A tryptophan in a surface loop, flanked by a glutamate and a cysteine, marks the site considered here on a peptidase inhibitor family I36 protein from Actinomadura. The binder is a three-helix minibinder of 94 residues. All structures are computed, and each effect on binding is a judgment drawn from a model's assessment of the interface, not a measurement.

Target sequence: MALVAMVPLGVVGLSAPASAGEWCGWNEICMFEDALYRGDRYVSHTAVPGRYQIDWWNGDNEISSAMNNSFDFCVRLYDNDDWTGATYTIGYDEVHSTLPGFNDRAESFIVWRCR

Starting binder: NLEDLSEEELEELLEEILERLHEVQKLVRRAYRIALKNDPEFAKTLKAILDAGQKLLKGFQKSSIKEMIKKAEKAYNYLKKYEDEVVDFVKKNQ

Modelled complex:
């Protein structure tokens, strides 16, 4: 029932409510189409431990920058959609204006507590 | 002044200001984490400051690169005003 809880706490793949402004919000993980956090924002959700896939946005591997605005969680990007292959890690409270060696490659990711 | 820059020059400027903005955001966020334990009233103030800075970035992802630069500079300058007080607090309360 969505009426009372129209946008409940973050469900995988749903955009979490941001504080004012669209700069990746408190405790959010955001991933962007282009470098410098430009283009479409393909991933935006509360930092919650788990395994996530990116393939629902057509699997084009378009992600080229990311923000991890969480204080205690890390993100590991994977080249394959099954959490295997080459990786790229974004630590807590890090923003990466490019993904050296990993632009347009991510198909899945994990989030885990790393502090 | 921005009207005379190439796209590459604008991207370099944007990257530079975003790095500065991120560094001051990290500082204020670190102070906020410390204040949650040591001075809850100051924590409320720091959160309000961070939220106000976030509001200055409204619409950032859909902005032109020149607007992105202006928004990032505005947010940076806003947070920068509190830097000395925040640094003093962190030093006292490590």
């Amino acid at each position: 029932m969505a009426l009372v809880a129209m946008v409940p706490l973050g469900v995988v793949g749903l955009s979490a409510p941001a504080s004012a402004g669209e700069w990746c919000g408190w405790n959010e993980i955001c991933m962007f189409e282009d470098a410098l956090y430009r283009g479409d924002r393909y991933v935006s959700h509360t930092a919650v431990p788990g395994r996530y896939q990116i393939d629902w946005w057509n699997g084009d591997n378009e992600i080229s920058s990311a923000m991890n605005n969480s204080f205690d969680f890390c993100v590991r990007l994977y080249d394959n959609d099954d959490w295997t292959g080459a990786t790229y890690t974004i630590g807590y409270d890090e923003v990466h204006s490019t993904l050296p060696g990993f632009n347009d490659r991510a198909e899945s990711f994990i989030v885990w507590r790393c502090r | 002044n921005l009207e005379d820059l190439s796209e590459e020059e604008l991207e370099e400027l944007l990257e530079e200001i975003l790095e500065r903005l991120h560094e001051v955001q990290k500082l204020v966020r670190r102070a906020y984490r410390i204040a949650l334990k040591n001075d809850p009233e100051f924590a409320k103030t720091l959160k309000a400051i961070l939220d106000a800075g976030q509001k200055l970035l409204k619409g950032f992802q859909k902005s032109s690169i020149k607007e992105m630069i202006k928004k990032a500079e505005k947010a940076y300058n806003y947070l920068k005003k509190y830097e000395d007080e925040v640094v003093d607090f962190v030093k006292k309360n490590q």

Binder L18, L57 and F60 initially surround that tryptophan, target W23. The binder's first helix runs from target L36 and R38 past V95 and D93 to F71 and W26. Each variant is compared with the baseline, the best design up to that point.

## Variant 1: positions 15 and 33

E15->G + R33->F is predicted to destabilize the complex. In the baseline, binder E15 lies against target L36 and hydrogen-bonds to S97, while binder R33 rests on target F71 and pairs with D72. The variant cannot be placed reliably. Glycine has no side chain and phenylalanine no charge, so either swap could be responsible.

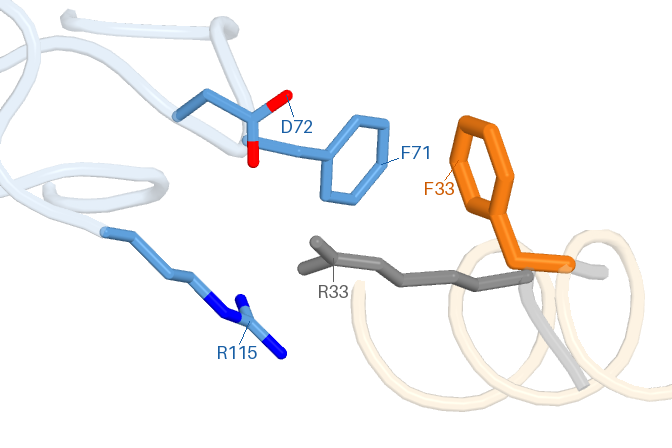
R33->F beside target F71, D72 and R115, with the old side chain in gray, the new one in orange and target residues in blue. Each close-up shows one of several predicted models, with close polar atoms joined by dashes; only those that persist from model to model count as bonds in the text.

## Variant 2: positions 25 and 65

Q25->L + I65->M leaves predicted stability about the same. Binder residue 25 only grazes target W23 in either form, and methionine at 65 makes less contact with target R38 than isoleucine does. Binder E11 also loses touch with target L36, and binder E15 with S97, which suggests some tolerance at this end of the interface.

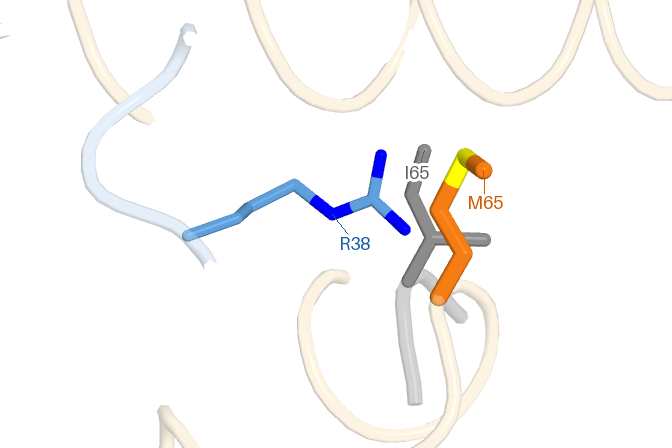
I65->M beside target R38.

## Variant 3: positions 14 and 62

With L14->Q + K62->S, the complex is predicted to be greatly destabilized. Binder L14 normally meets target L36, and binder K62 forms a salt bridge with target D40. No dependable pose emerges, but making a hydrophobic contact polar and removing a charge pair are both plausible costs.

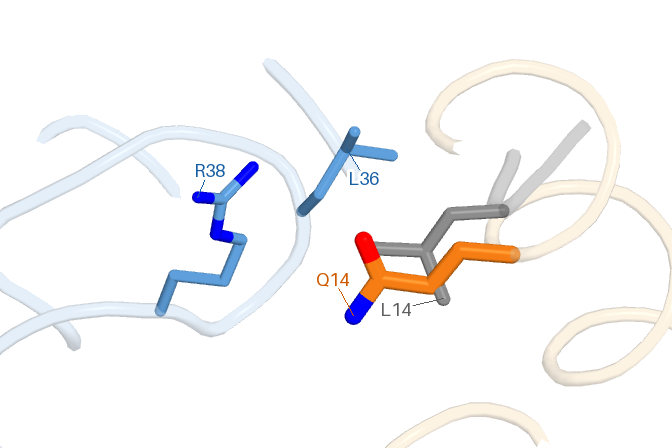
L14->Q near target L36 and R38.

## Variant 4: position 14

L14->W alone has no clear effect on predicted stability. The tryptophan keeps the contact with target L36, reaches W23 and hydrogen-bonds to the L36 backbone. Meanwhile binder E11 loses its contact with target L36 and binder E15 its bond to S97, perhaps offsetting the gain. The baseline keeps leucine.

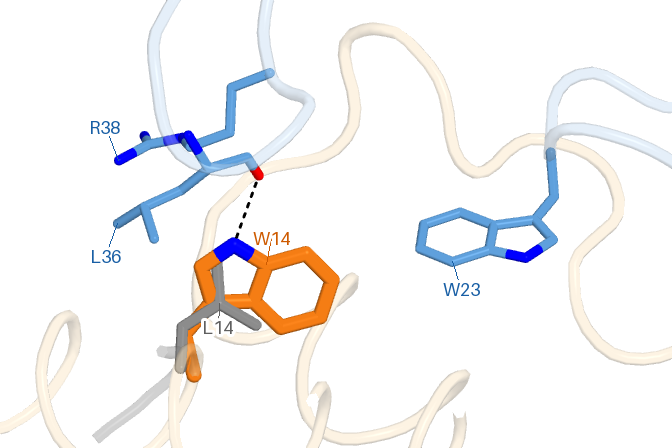
L14->W among target W23, L36 and R38.

## Variant 5: position 42

F42->Y is predicted to be roughly neutral. Neither ring at this position in the binder's second helix makes a consistent target contact, so the added hydroxyl has no evident partner there.

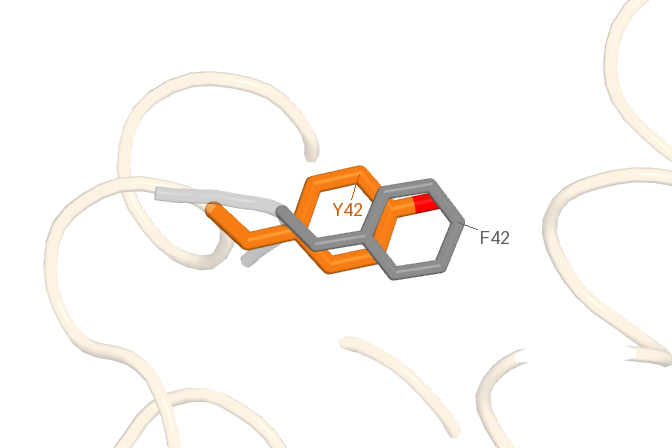
F42->Y, with no target residue close enough to be drawn.

## Variant 6: positions 57 and 65

L57->R + I65->D is predicted to destabilize the complex severely. In the baseline, binder L57 sits against target W23 and binder I65 against R38. The variant's placement is uncertain. Although aspartate could in principle pair with arginine, both swaps put charges where hydrophobic side chains make contact, and shedding water from those charges may be costly.

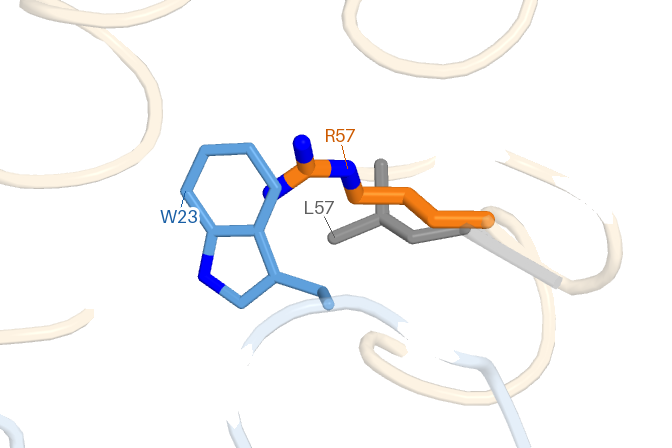
L57->R near target W23, with the variant overlaid on the earlier pose.

## Variant 7: positions 11 and 26

For E11->D + K26->Q, the prediction is a destabilized complex. Binder E11 ordinarily touches target L36 and forms a salt bridge with R38, and binder K26 lies against target D93. With no trustworthy pose, the cause is open: aspartate may be too short, or glutamine may miss lysine's attraction to an acidic neighbour.

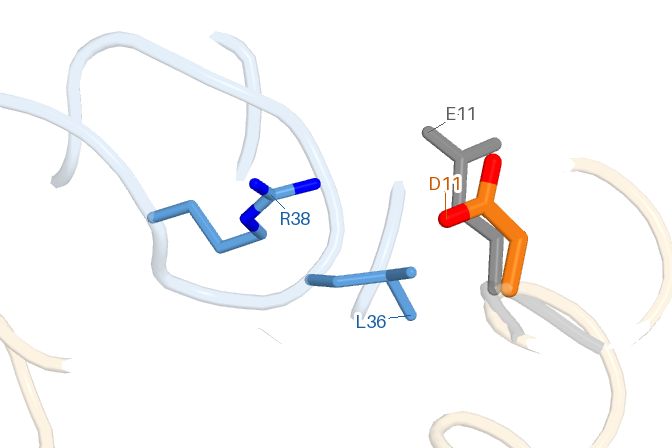
E11->D near target L36 and R38, with the variant overlaid on the earlier pose.

## Variant 8: positions 14 and 32

L14->F + Y32->F makes little difference to predicted stability. Binder F14 contacts target L36 and R38, binder F32 stays against target W26, and binder G59 gains a backbone hydrogen bond with target G21. Position 14 again accepts an aromatic ring, and the hydroxyl at 32 appears dispensable. Neither swap is kept.

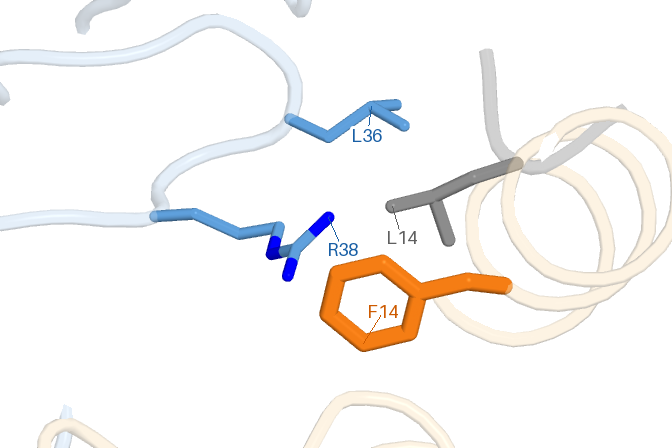
L14->F beside target L36 and R38.

## Variant 9: positions 26 and 54

K26->N + Q54->A is predicted to destabilize the complex. Binder Q54, in the second helix, touches target W23 and hydrogen-bonds to the backbone of W23 and C24, bonds that an alanine side chain cannot make. The variant finds no reliable placement, and because it also removes the lysine beside target D93, the blame cannot be assigned.

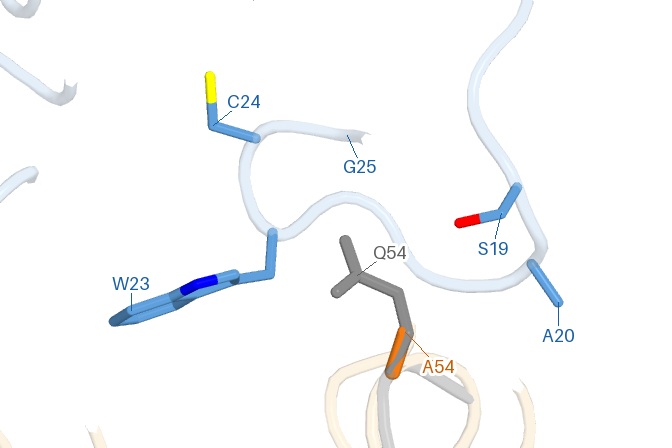
Q54->A near target W23, C24 and G25, with the variant overlaid on the earlier pose.

## Variant 10: positions 25 and 33

A large predicted destabilization follows Q25->P + R33->Q. Binder Q25 has little target contact, but proline could distort the first helix, which carries much of the interface. Glutamine at 33 also gives up the charge that pairs with target D72. Both explanations are inferences, since the pose is unresolved.

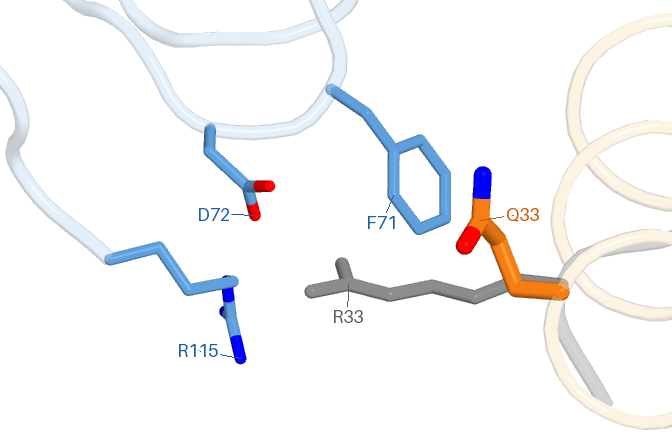
R33->Q near target F71, D72 and R115, with the variant overlaid on the earlier pose.

## Variant 11: positions 29 and 61

R29->K + Q61->D is predicted to stabilize the complex. Binder K29 keeps the salt bridge with target D93 and adds contact with F71. In the binder's loop, Q61 lies against target E22 and F32, whereas D61 touches W23 and pairs with R41.

The pose shifts as well. Binder Y32 reaches target F71 and binder Q54 meets G25, while binder L18 and Q54 lose their packing against target W23. The new charge pair may help, but neither swap is tested alone. Both enter the baseline.

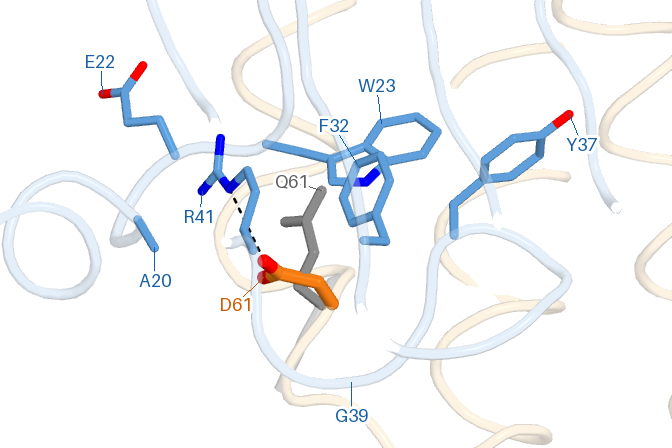
Q61->D among target residues including E22, W23, F32 and R41.

## Variant 12: positions 32 and 68

Y32->V + M68->Q is predicted to destabilize the complex. Binder Y32 spans target W26 and F71, but valine reaches only W26. Binder Q68 keeps methionine's contact with target R38 and adds a hydrogen bond, and the shifted pose brings binder L50 against target W26. These gains may not make up for the lost ring.

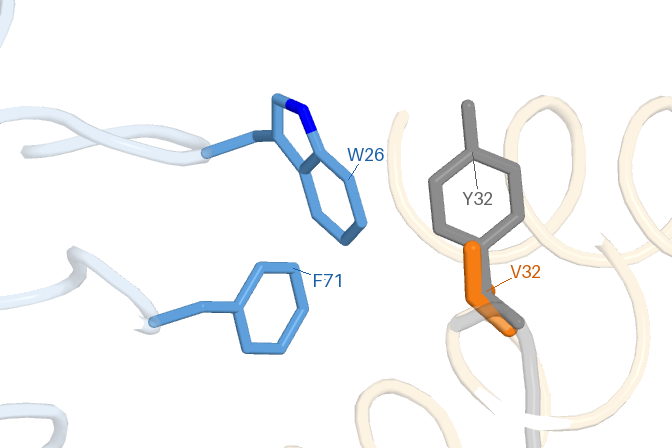
Y32->V beside target W26 and F71.

## Variant 13: positions 57 and 59

L57->F + G59->A gives a complex predicted to be less stable. Binder residue 57 still contacts target W23, but alanine at 59 loses glycine's backbone hydrogen bond with target G21. Binder Q54 loses its bond to the target W23 backbone and its contact with G25, and binder D61 leaves W23. Although binder L18 and L50 gain contact with target W23 and W26 respectively, the added bulk may spoil the fit between the loops.

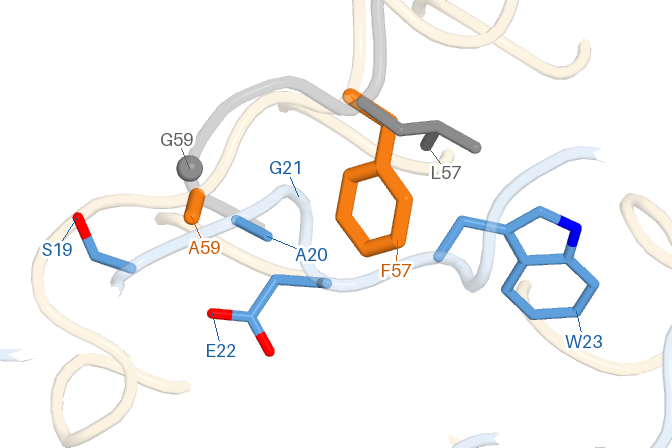
L57->F + G59->A beside target residues S19 to W23.

## Variant 14: positions 29 and 58

K29->Y + K58->A is predicted to destabilize the complex sharply. Binder K29 touches target F71 and pairs with D93, whereas binder K58 only brushes target G21. The model cannot settle on a pose. Replacing the salt bridge with a bulky neutral ring seems the likelier cause, though it is not isolated.

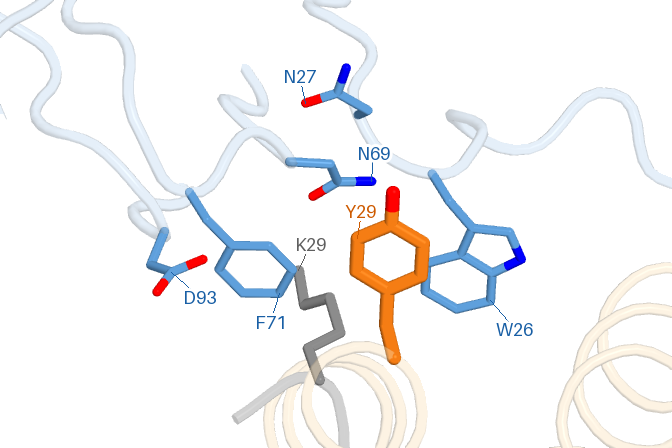
K29->Y among target W26, N27, N69, F71 and D93.

## Variant 15: position 18

L18->F is predicted to stabilize the complex. The baseline's leucine contacts only target Y37, while phenylalanine reaches W23, Y37, M67 and V95. Elsewhere, binder L50 meets target W26 and binder D61 meets target F32, while binder Q54 leaves target G25. The gain belongs to this single swap, probably because the ring fills a hydrophobic hollow more completely. F18 joins the baseline.

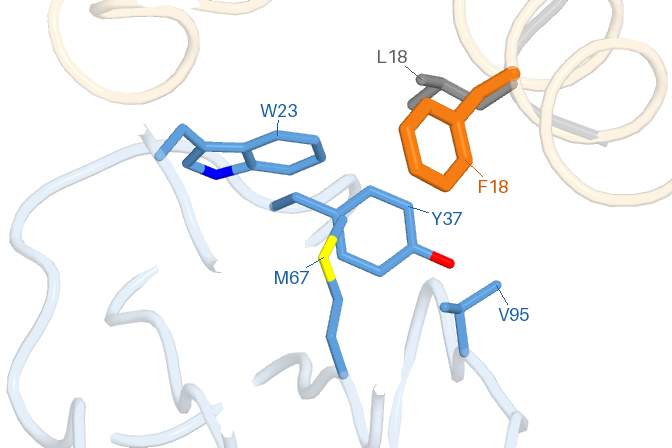
L18->F among target W23, Y37, M67 and V95, with the old binder overlaid on the new pose.

## Variant 16: position 48

Predicted stability is essentially unchanged by A48->K. Neither side chain at this second-helix position engages the target consistently. Binder Q54 regains contact with target G25 without evident benefit, and alanine stays.

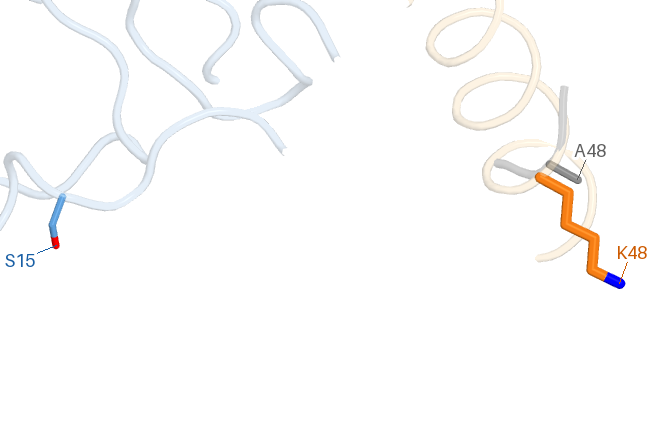
A48->K with target S15.

## Variant 17: positions 14 and 60

L14->W + F60->M is predicted to stabilize the complex greatly. Where binder L14 touches only target L36, W14 also contacts W23 and hydrogen-bonds to the L36 backbone. Binder M60 retains phenylalanine's contact with target W23. Binder K29 gains hydrogen bonds to the backbone of target W26 and N69, and binder Q54 meets target G25. Binder H22 loses its packing against target D93, and binder D61 leaves target W23 and F32.

Tryptophan makes the same contacts in variant 4 without a net gain, so the improvement may come from M60, from the pairing, or from the intervening swaps. One possibility is that flexible methionine leaves room for W14 and F18 around target W23. Both swaps are kept.

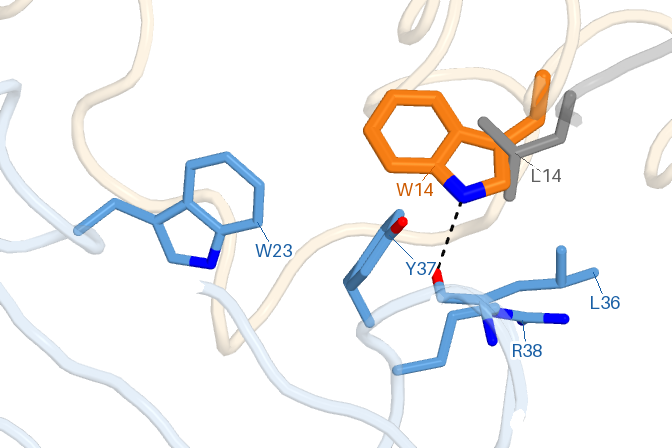
L14->W among target W23, L36, Y37 and R38.

## What the predictions favor

Variant 17 is the best design overall. It carries L14->W + L18->F + R29->K + F60->M + Q61->D, and its confidently modelled complex is predicted to be far more stable than the starting one.

Final binder: NLEDLSEEELEELWEEIFERLHEVQKLVKRAYRIALKNDPEFAKTLKAILDAGQKLLKGMDKSSIKEMIKKAEKAYNYLKKYEDEVVDFVKKNQ

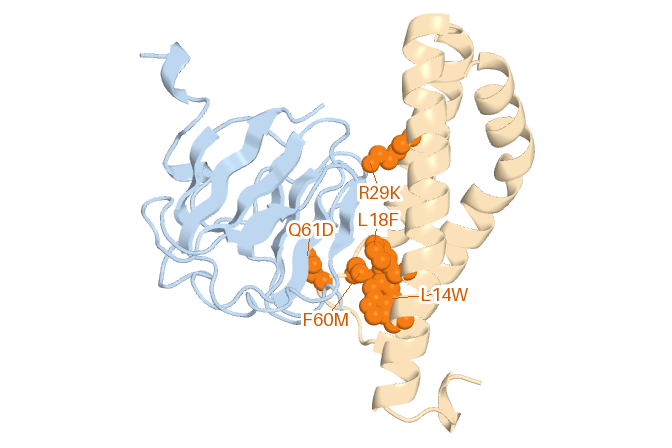
The final complex, with the target in pale blue, the binder in pale orange and side chains that differ from the start as orange spheres.

The predictions favor a hydrophobic enclosure around target W23, formed by binder W14, F18, L57 and M60. The clearest single preference is phenylalanine at 18, which also covers target Y37, M67 and V95. A second patch, target W26 and F71, appears to suit an aromatic ring at binder position 32.

Around these patches, the favored design has complementary charges: binder K29 and R33 face target D93 and D72, and binder E7, E11 and D61 face target R38 and R41. Binder Q54 and K29 supply hydrogen bonds to the target's loop backbone.

The predictions argue against polar or charged replacements at binder positions 14, 57 and 65, loss of positive charge at 26, 29 or 33, a small side chain at 32 or 54, added bulk at 57 and 59, and proline within the first helix. Each of these cautions rests on paired swaps and is therefore provisional.